# Nanobody variants against a SiaC family protein

The starting design was a nanobody set against the helices and neighboring loops of a SiaC family regulatory phosphoprotein domain-containing protein from Betaproteobacteria. All structures were modeled, so every binding effect is a prediction rather than a measurement.

Target: MEKIDIAATARTPLLSFDPATGQFLLEGESYPEDTKKFYDTPLSHVYSFLEESVPSKAVFSFKLKYFNSSSAKVLMDLFLAIEESASRGNPFKIEWHYASDDDNMQELGEEFAEELDKAEFEMVAF

Starting nanobody: QVQLVQSGGGLVQAGGSLRLSCAASVRDSSIKFMGWYRQAPGKQRELVADINKFEPIFYADSGKGRFTISRDNAKNTVYLQMNRLKPEDTAVYYCHALILKKGQGEAWGQGTQVTVSS

Predicted structure:
């Protein structure tokens, strides 16, 4: 699988995925006009990586300042796919970065973490 | 399952105003996002405005400056105030709620027609 690097725009986050190192980064603000158009292609590569049967290690980092409900749905689906893959023995980690004065982003990370058991979920204040 | 009940649509002259309302059938603090979508004939459903528990988070350019979303968390009710309506705003408007729990997902209202005549 090829490396993915999508630069941020005013409405869409930076999306970086390197399957060789297992490093994923979603950073910035996410309220795309067409959520499927933005996310479907890059995340298809991530879903293919998650479905591989060979044990692998990966860190999925999220540094979102702001996101809308359609993006939240995308995140929830992705987290559940990461969890399912982790339950097959993959040592996956999710890092949720939030500004220490952003109570909403902190609460959202805690809510996502409650739905996960096998994937490691780390709250990272900055 | 959370049910969303909409009210407030109808026919209005261009330049007029409408207020859409949408209430959840049960109070559920796990409803993290509420919003409004619209679908004109032959088009895909598009996000109009969106709000989290604290503040509005998105307005589509087509309604920006004319539409205001607000939320009463105690009643799990979301409102869309639409001012200076244009014929192009004619569509079925759908209320939406997102619940961040496994086995739950999103709930949609029944839809309400908004028709803006010239």
């Amino acid at each position: 699988m090829e490396k993915i690097d999508i630069a941020a725009t005013a409405r869409t986050p930076l999306l970086s995925f390197d399957p060789a190192t297992g490093q994923f980064l979603l950073e910035g603000e996410s309220y795309p006009e067409d959520t499927k158009k933005f996310y479907d292609t890059p995340l298809s590569h991530v879903y293919s990586f998650l479905e591989e049967s060979v044990p692998s290690k990966a860190v999925f980092s999220f540094k979102l300042k702001y996101f809308n409900s359609s993006s939240a749905k995308v995140l929830m689906d992705l987290f559940l796919a990461i969890e399912e893959s982790a339950s097959r023995g993959n040592p996956f980690k999710i890092e949720w970065h939030y500004a220490s004065d952003d109570d909403n982003m902190q609460e959202l990370g805690e809510e996502f973490a409650e739905e996960l058991d096998k994937a490691e979920f780390e709250m990272v204040a900055f | 399952q959370v049910q969303l009940v909409q009210s407030g649509g109808g026919l209005v002259q261009a330049g007029g105003s409408l207020r859409l309302s949408c209430a959840a059938s049960v109070r559920d603090s796990s409803i993290k996002f509420m919003g409004w979508y619209r679908q004109a004939p032959g088009k895909q459903r598009e996000l109009v405005a969106d709000i989290n528990k604290f503040e509005p988070i998105f307005y589509a350019d087509s309604g920006k400056g004319r539409f205001t979303i607000s939320r009463d968390n105690a009643k799990n009710t979301v409102y869309l105030q639409m001012n200076r309506l244009k014929p192009e705003d004619t569509a079925v408007y759908y209320c939406h709620a997102l619940i961040l729990k496994k086995g739950q997902g999103e709930a949609w209202g029944q839809g309400t027609q908004v028709t803006v005549s010239s």

With each chain numbered sequentially, binder F33 (CDR1) lay against target F67, N68, S69, A72 and L108, while binder D50 (CDR2) hydrogen-bonded to target S69. Binder K32 and K53 paired with target glutamates, and CDR3 reached target K73, F112 and E115. Each variant was made from, and compared with, the best design so far, called the template.

## 1. F58Y, L100I and G103F

Within the binder, these edits increased predicted affinity for the target. In CDR3, glycine 103 had made no steady contact, whereas phenylalanine rested on target M76, F79, L80, E115 and L116. Binder I100 kept target F112 and added E111, while Y58 in CDR2 lost touch with target Y31. Covering a largely hydrophobic patch plausibly helped, although no edit was isolated. The variant became the template.

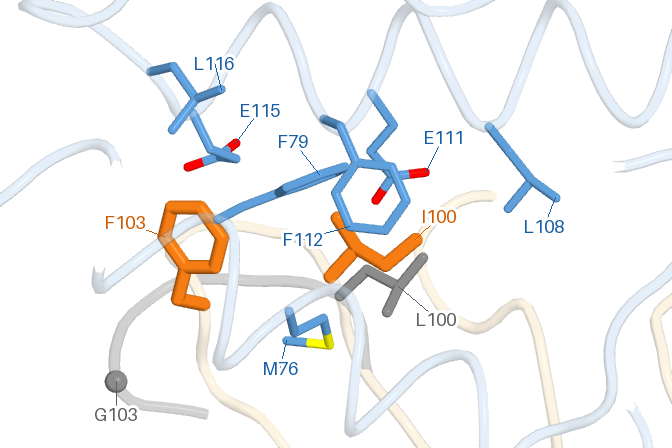
L100I and G103F near target M76, F79, F112 and L116, with old side chains gray, new ones orange and target residues blue. Only one of the repeated predictions is pictured each time, with dashes for its possible hydrogen bonds; some don't hold up in repeat predictions, and the text doesn't count them.

## 2. F54I, I100V and F103S

This variant was predicted to bind far more loosely than the template. Small, polar serine at binder position 103 gave up the hydrophobic patch. Binder V100 traded target E111 for M76, and I54 in CDR2 still met target N104. Uncovering the patch was a plausible cost, but the other edits may have contributed. The template was kept.

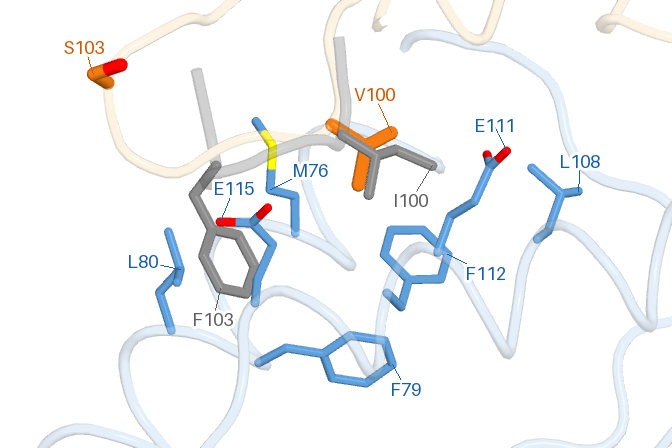
I100V and F103S near target M76, F79, L80 and F112.

## 3. P56N

The predicted effect of P56N on binding was favorable. In the template, this CDR2 proline had no stable contact; asparagine settled against target Y66. Binder Y58 also engaged target Y31 and N68, while I57 left N68. Removing proline's backbone constraint may have let the loop seat better. The edit was carried forward.

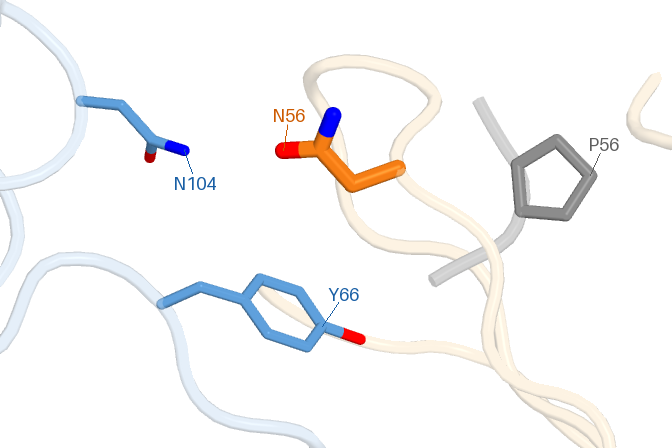
P56N near target Y66 and N104, with the old binder laid onto the new pose.

## 4. K32L and K102G

Together, these edits greatly increased the binder's predicted affinity. Leucine at CDR1 position 32 gave up the lysine's salt bridges to target E107 and E111 but stayed against L108, a suitable nonpolar partner. Binder K53 now paired with target E111 as well as E107. In CDR3, G102 preserved the backbone hydrogen bond to target E115, which needed no side chain. Both lysines thus appeared dispensable, though the gain could not be apportioned. This variant became the template.

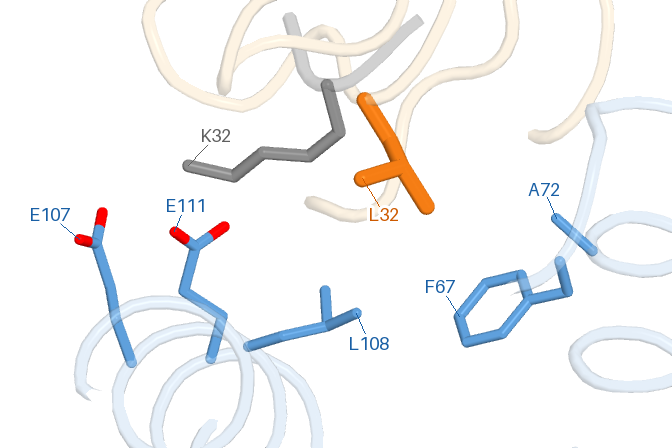
K32L near target E107, L108 and E111.

## 5. F33L

F33L was expected to be a much looser binder than the template. Phenylalanine had spanned target F67, N68, S69 and A72; leucine reached only S69. Binder L32 also left target L108, and framework residues Y37 and L47 lost their contacts with target S69 and N68. The broad, flat ring apparently helped seat the surrounding interface. The edit was dropped.

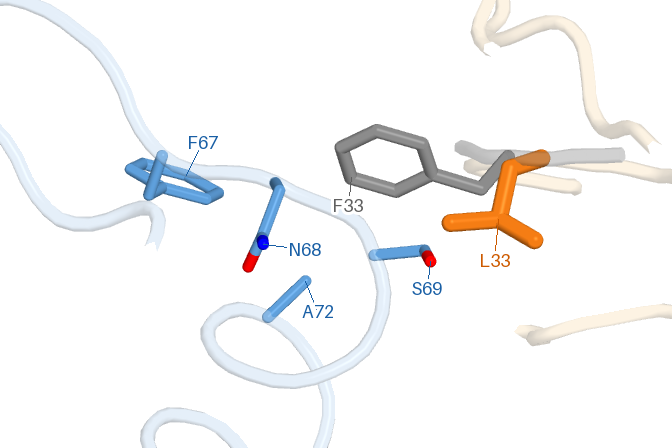
F33L near target F67, N68, S69 and A72.

## 6. H96L

For H96L, the predicted effect on binding was essentially neutral. Histidine and leucine at this CDR3 position both only grazed target S69, so their differing polarity probably mattered little. The template was unchanged.

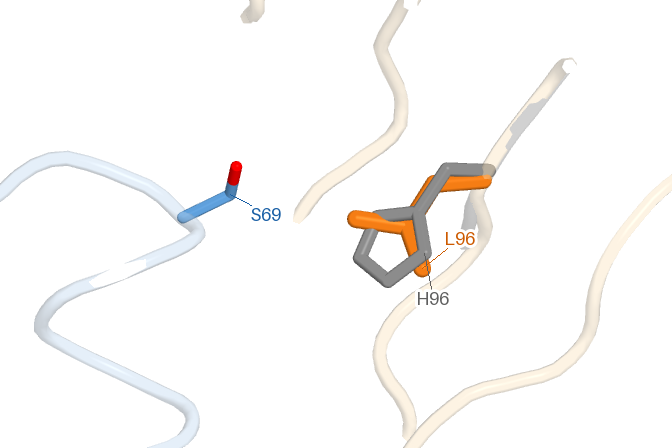
H96L near target S69.

## 7. D50A and F54Y

These CDR2 edits sharply decreased modeled affinity. Alanine could not reproduce the aspartate's hydrogen bonds to the side chain and backbone of target S69, and binder Y37 lost its bond there too. Binder Y54 gained a hydrogen bond to the backbone of target N104 but left E107, as did binder K53. Disruption around target S69 was a likely cause, though not separable from the tyrosine's effect. Neither edit was kept.

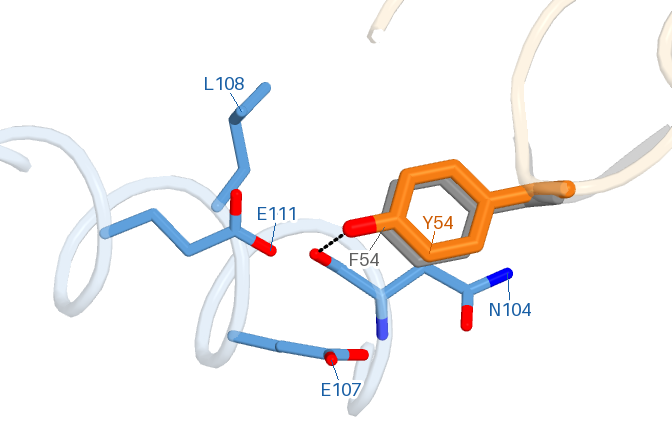
F54Y near target N104, E107 and L108.

## 8. K53I, K101R and F103Y

The variant was predicted to bind more loosely than the template. Isoleucine at binder position 53 removed the salt bridges to target E107 and E111, and Y103 held no steady contact where phenylalanine had met target F79, E115 and L116. Binder R101 in CDR3 formed new salt bridges with target E111 and E114, which apparently did not compensate. The template stood.

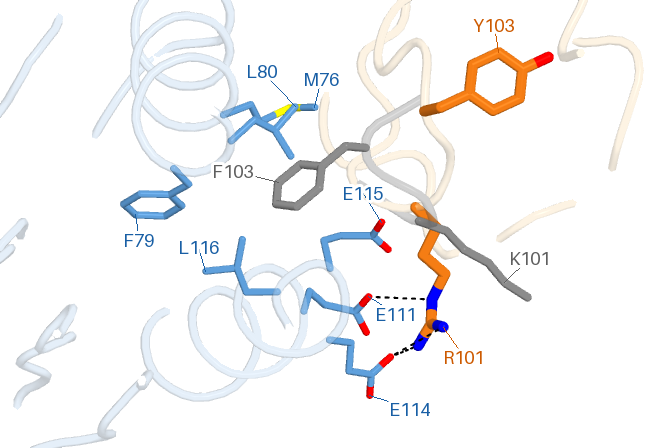
F103Y and K101R near target F79, E111, E114 and E115.

## 9. Y58D

The computed effect of Y58D on binding was strongly unfavorable. Tyrosine had lain against target Y31 and N68, whereas aspartate merely brushed Y66 and N68. Binder L47 also lost target N68. A short, charged side chain seemed a poor substitute for a ring beside these aromatic target loops. The edit was discarded.

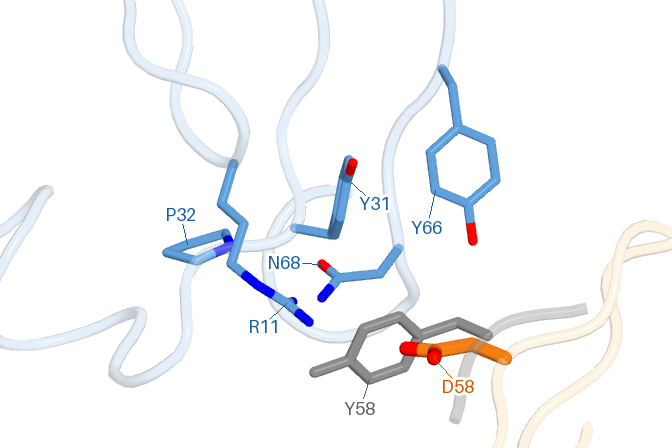
Y58D near target Y31, Y66 and N68.

## 10. D50G, I99Y and G102A

Within the binder, this combination greatly reduced predicted affinity. Glycine 50 lost all steady contact with target S69, and binder Y37, L47 and F33 lost their holds on target S69, N68 and F67, respectively. In CDR3, position 99 still only skimmed target M76, and A102 retained the backbone bond to target E115. As with D50A, the pattern pointed to the missing aspartate without isolating it. The template was retained.

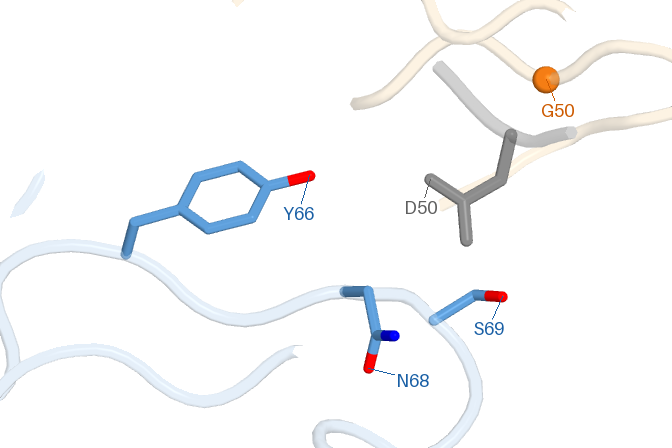
D50G near target Y66, N68 and S69.

## 11. I57W

I57W was expected to bind less tightly than the template. Both side chains at this CDR2 position made only marginal contact with target Y66, so tryptophan added bulk without a partner. The contacts did not explain the decline, and the edit was not kept.

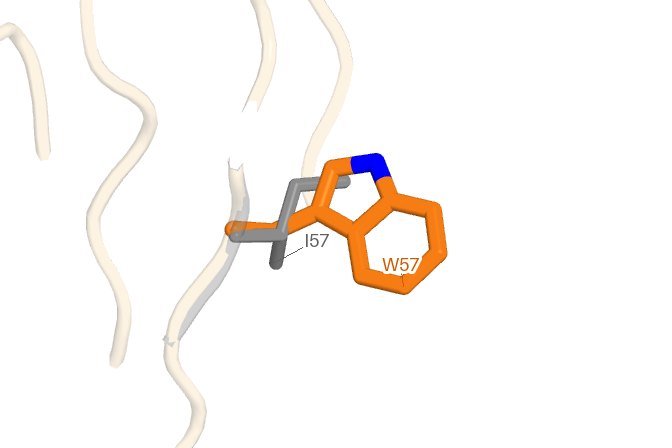
I57W, with no target residue close enough to be drawn.

## 12. S30R, K53I and F103Y

The predicted effect of these edits on binding was unfavorable. Binder R30 in CDR1, replacing a serine that scarcely reached the target, took over the salt bridges to target E107 and E111 that K53I removed. Binder Y103 met target L80 and E115, hydrogen-bonding to the latter's backbone, but left F79 and L116. As in variant 8, a new arginine did not offset K53I and F103Y, whose separate costs remained unknown. The template was unchanged.

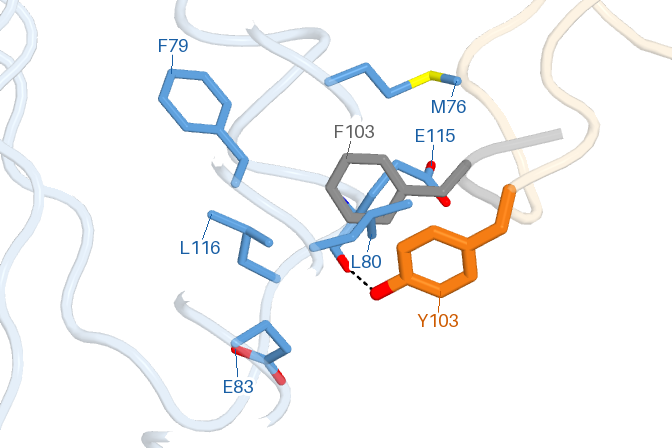
F103Y near target F79, L80, E115 and L116.

## 13. S29A and F54I

These edits substantially decreased the binder's computed affinity. Alanine 29 in CDR1 only brushed target E111, where serine had made no steady contact. Binder I54 kept target N104 but lost E107; binder K53 also lost its salt bridge to E107, and N56 left target Y66. The phenylalanine may have supported CDR2 in a way isoleucine could not, although it was never changed alone. Both edits were dropped.

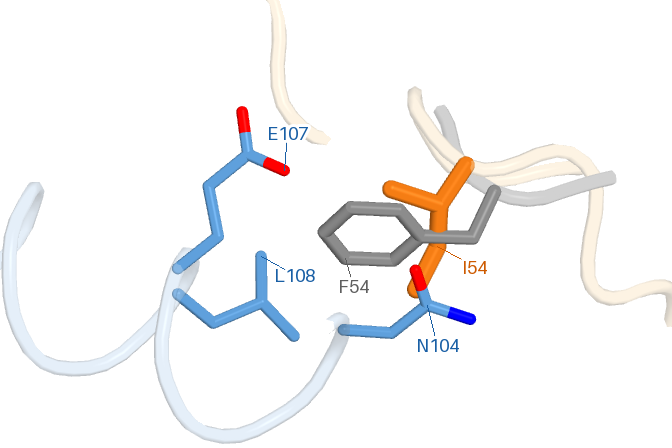
F54I near target N104, E107 and L108.

## 14. Y58F

Y58F was predicted to bind on par with the template. Phenylalanine kept the tyrosine's contacts with target Y31 and N68. Taken with Y58D, this suggested that the ring mattered and its hydroxyl did not. Tyrosine was retained.

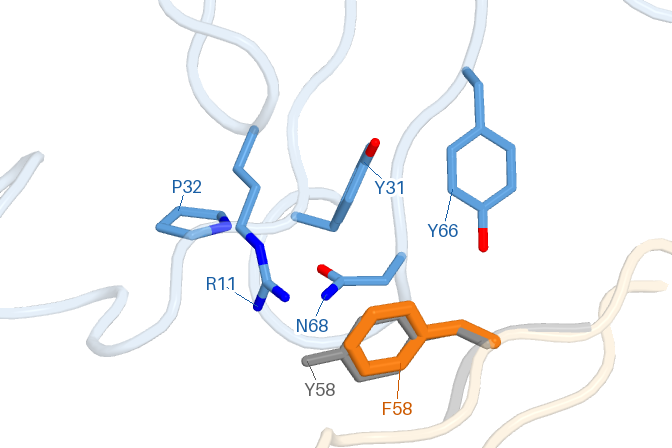
Y58F near target Y31 and N68.

## 15. F33W

For F33W, the modeled effect on binding was unfavorable. Tryptophan kept the contacts with target F67, N68, S69 and A72 and added L108, so lost contacts could not explain the result. Given F33L, the site may have suited phenylalanine's size, with leucine too small and tryptophan too bulky. The edit was not adopted.

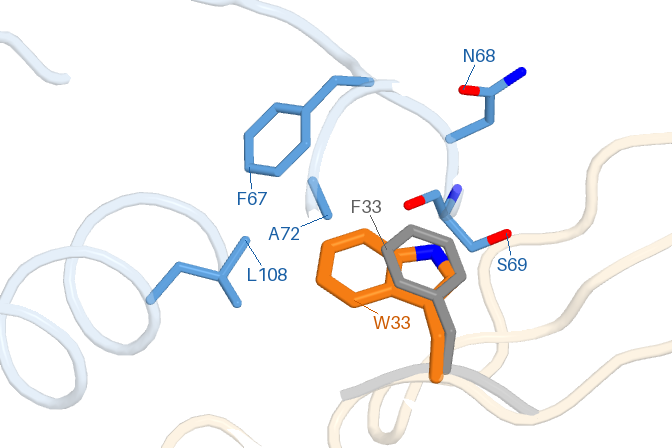
F33W near target F67, N68, S69, A72 and L108.

## Final design and target preferences

The best design was variant 4, carrying K32L, P56N, F58Y, L100I, K102G and G103F. It was predicted to bind far better than the starting nanobody, with a confidently modeled interface.

Final nanobody: QVQLVQSGGGLVQAGGSLRLSCAASVRDSSILFMGWYRQAPGKQRELVADINKFENIYYADSGKGRFTISRDNAKNTVYLQMNRLKPEDTAVYYCHALIIKGFQGEAWGQGTQVTVSS

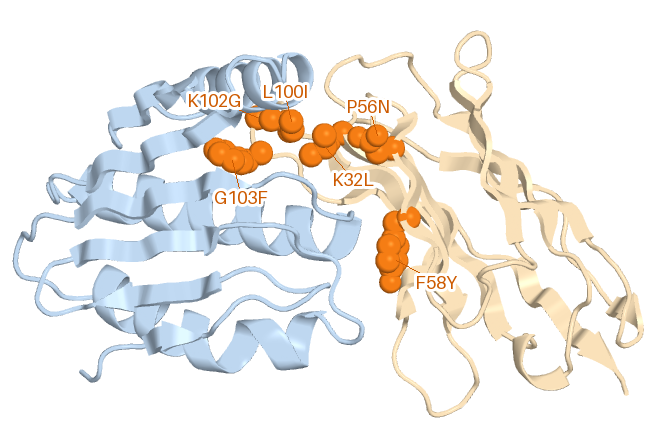
The final complex, with the target pale blue, the binder pale orange and side chains that differ from the start as orange spheres.

Single edits gave the clearest guidance. The predictions favored phenylalanine at binder position 33 over target F67 to A72, phenylalanine or tyrosine at 58 against target Y31 and N68, and asparagine over proline at 56 beside target Y66.

Combined edits suggested keeping binder D50 to hydrogen-bond with target S69, K53 to pair with target E107 and E111, F54 against target N104 and E107, and F103 on the patch around target F79 and L116. Nonpolar binder L32 and I100 suited target L108 and F112, and glycine sufficed at 102.

The predictions argued against resizing binder F33, placing aspartate at 58 or tryptophan at 57, and removing the carboxylate at 50. Extra salt bridges to the target's glutamates did not make up for giving up established contacts.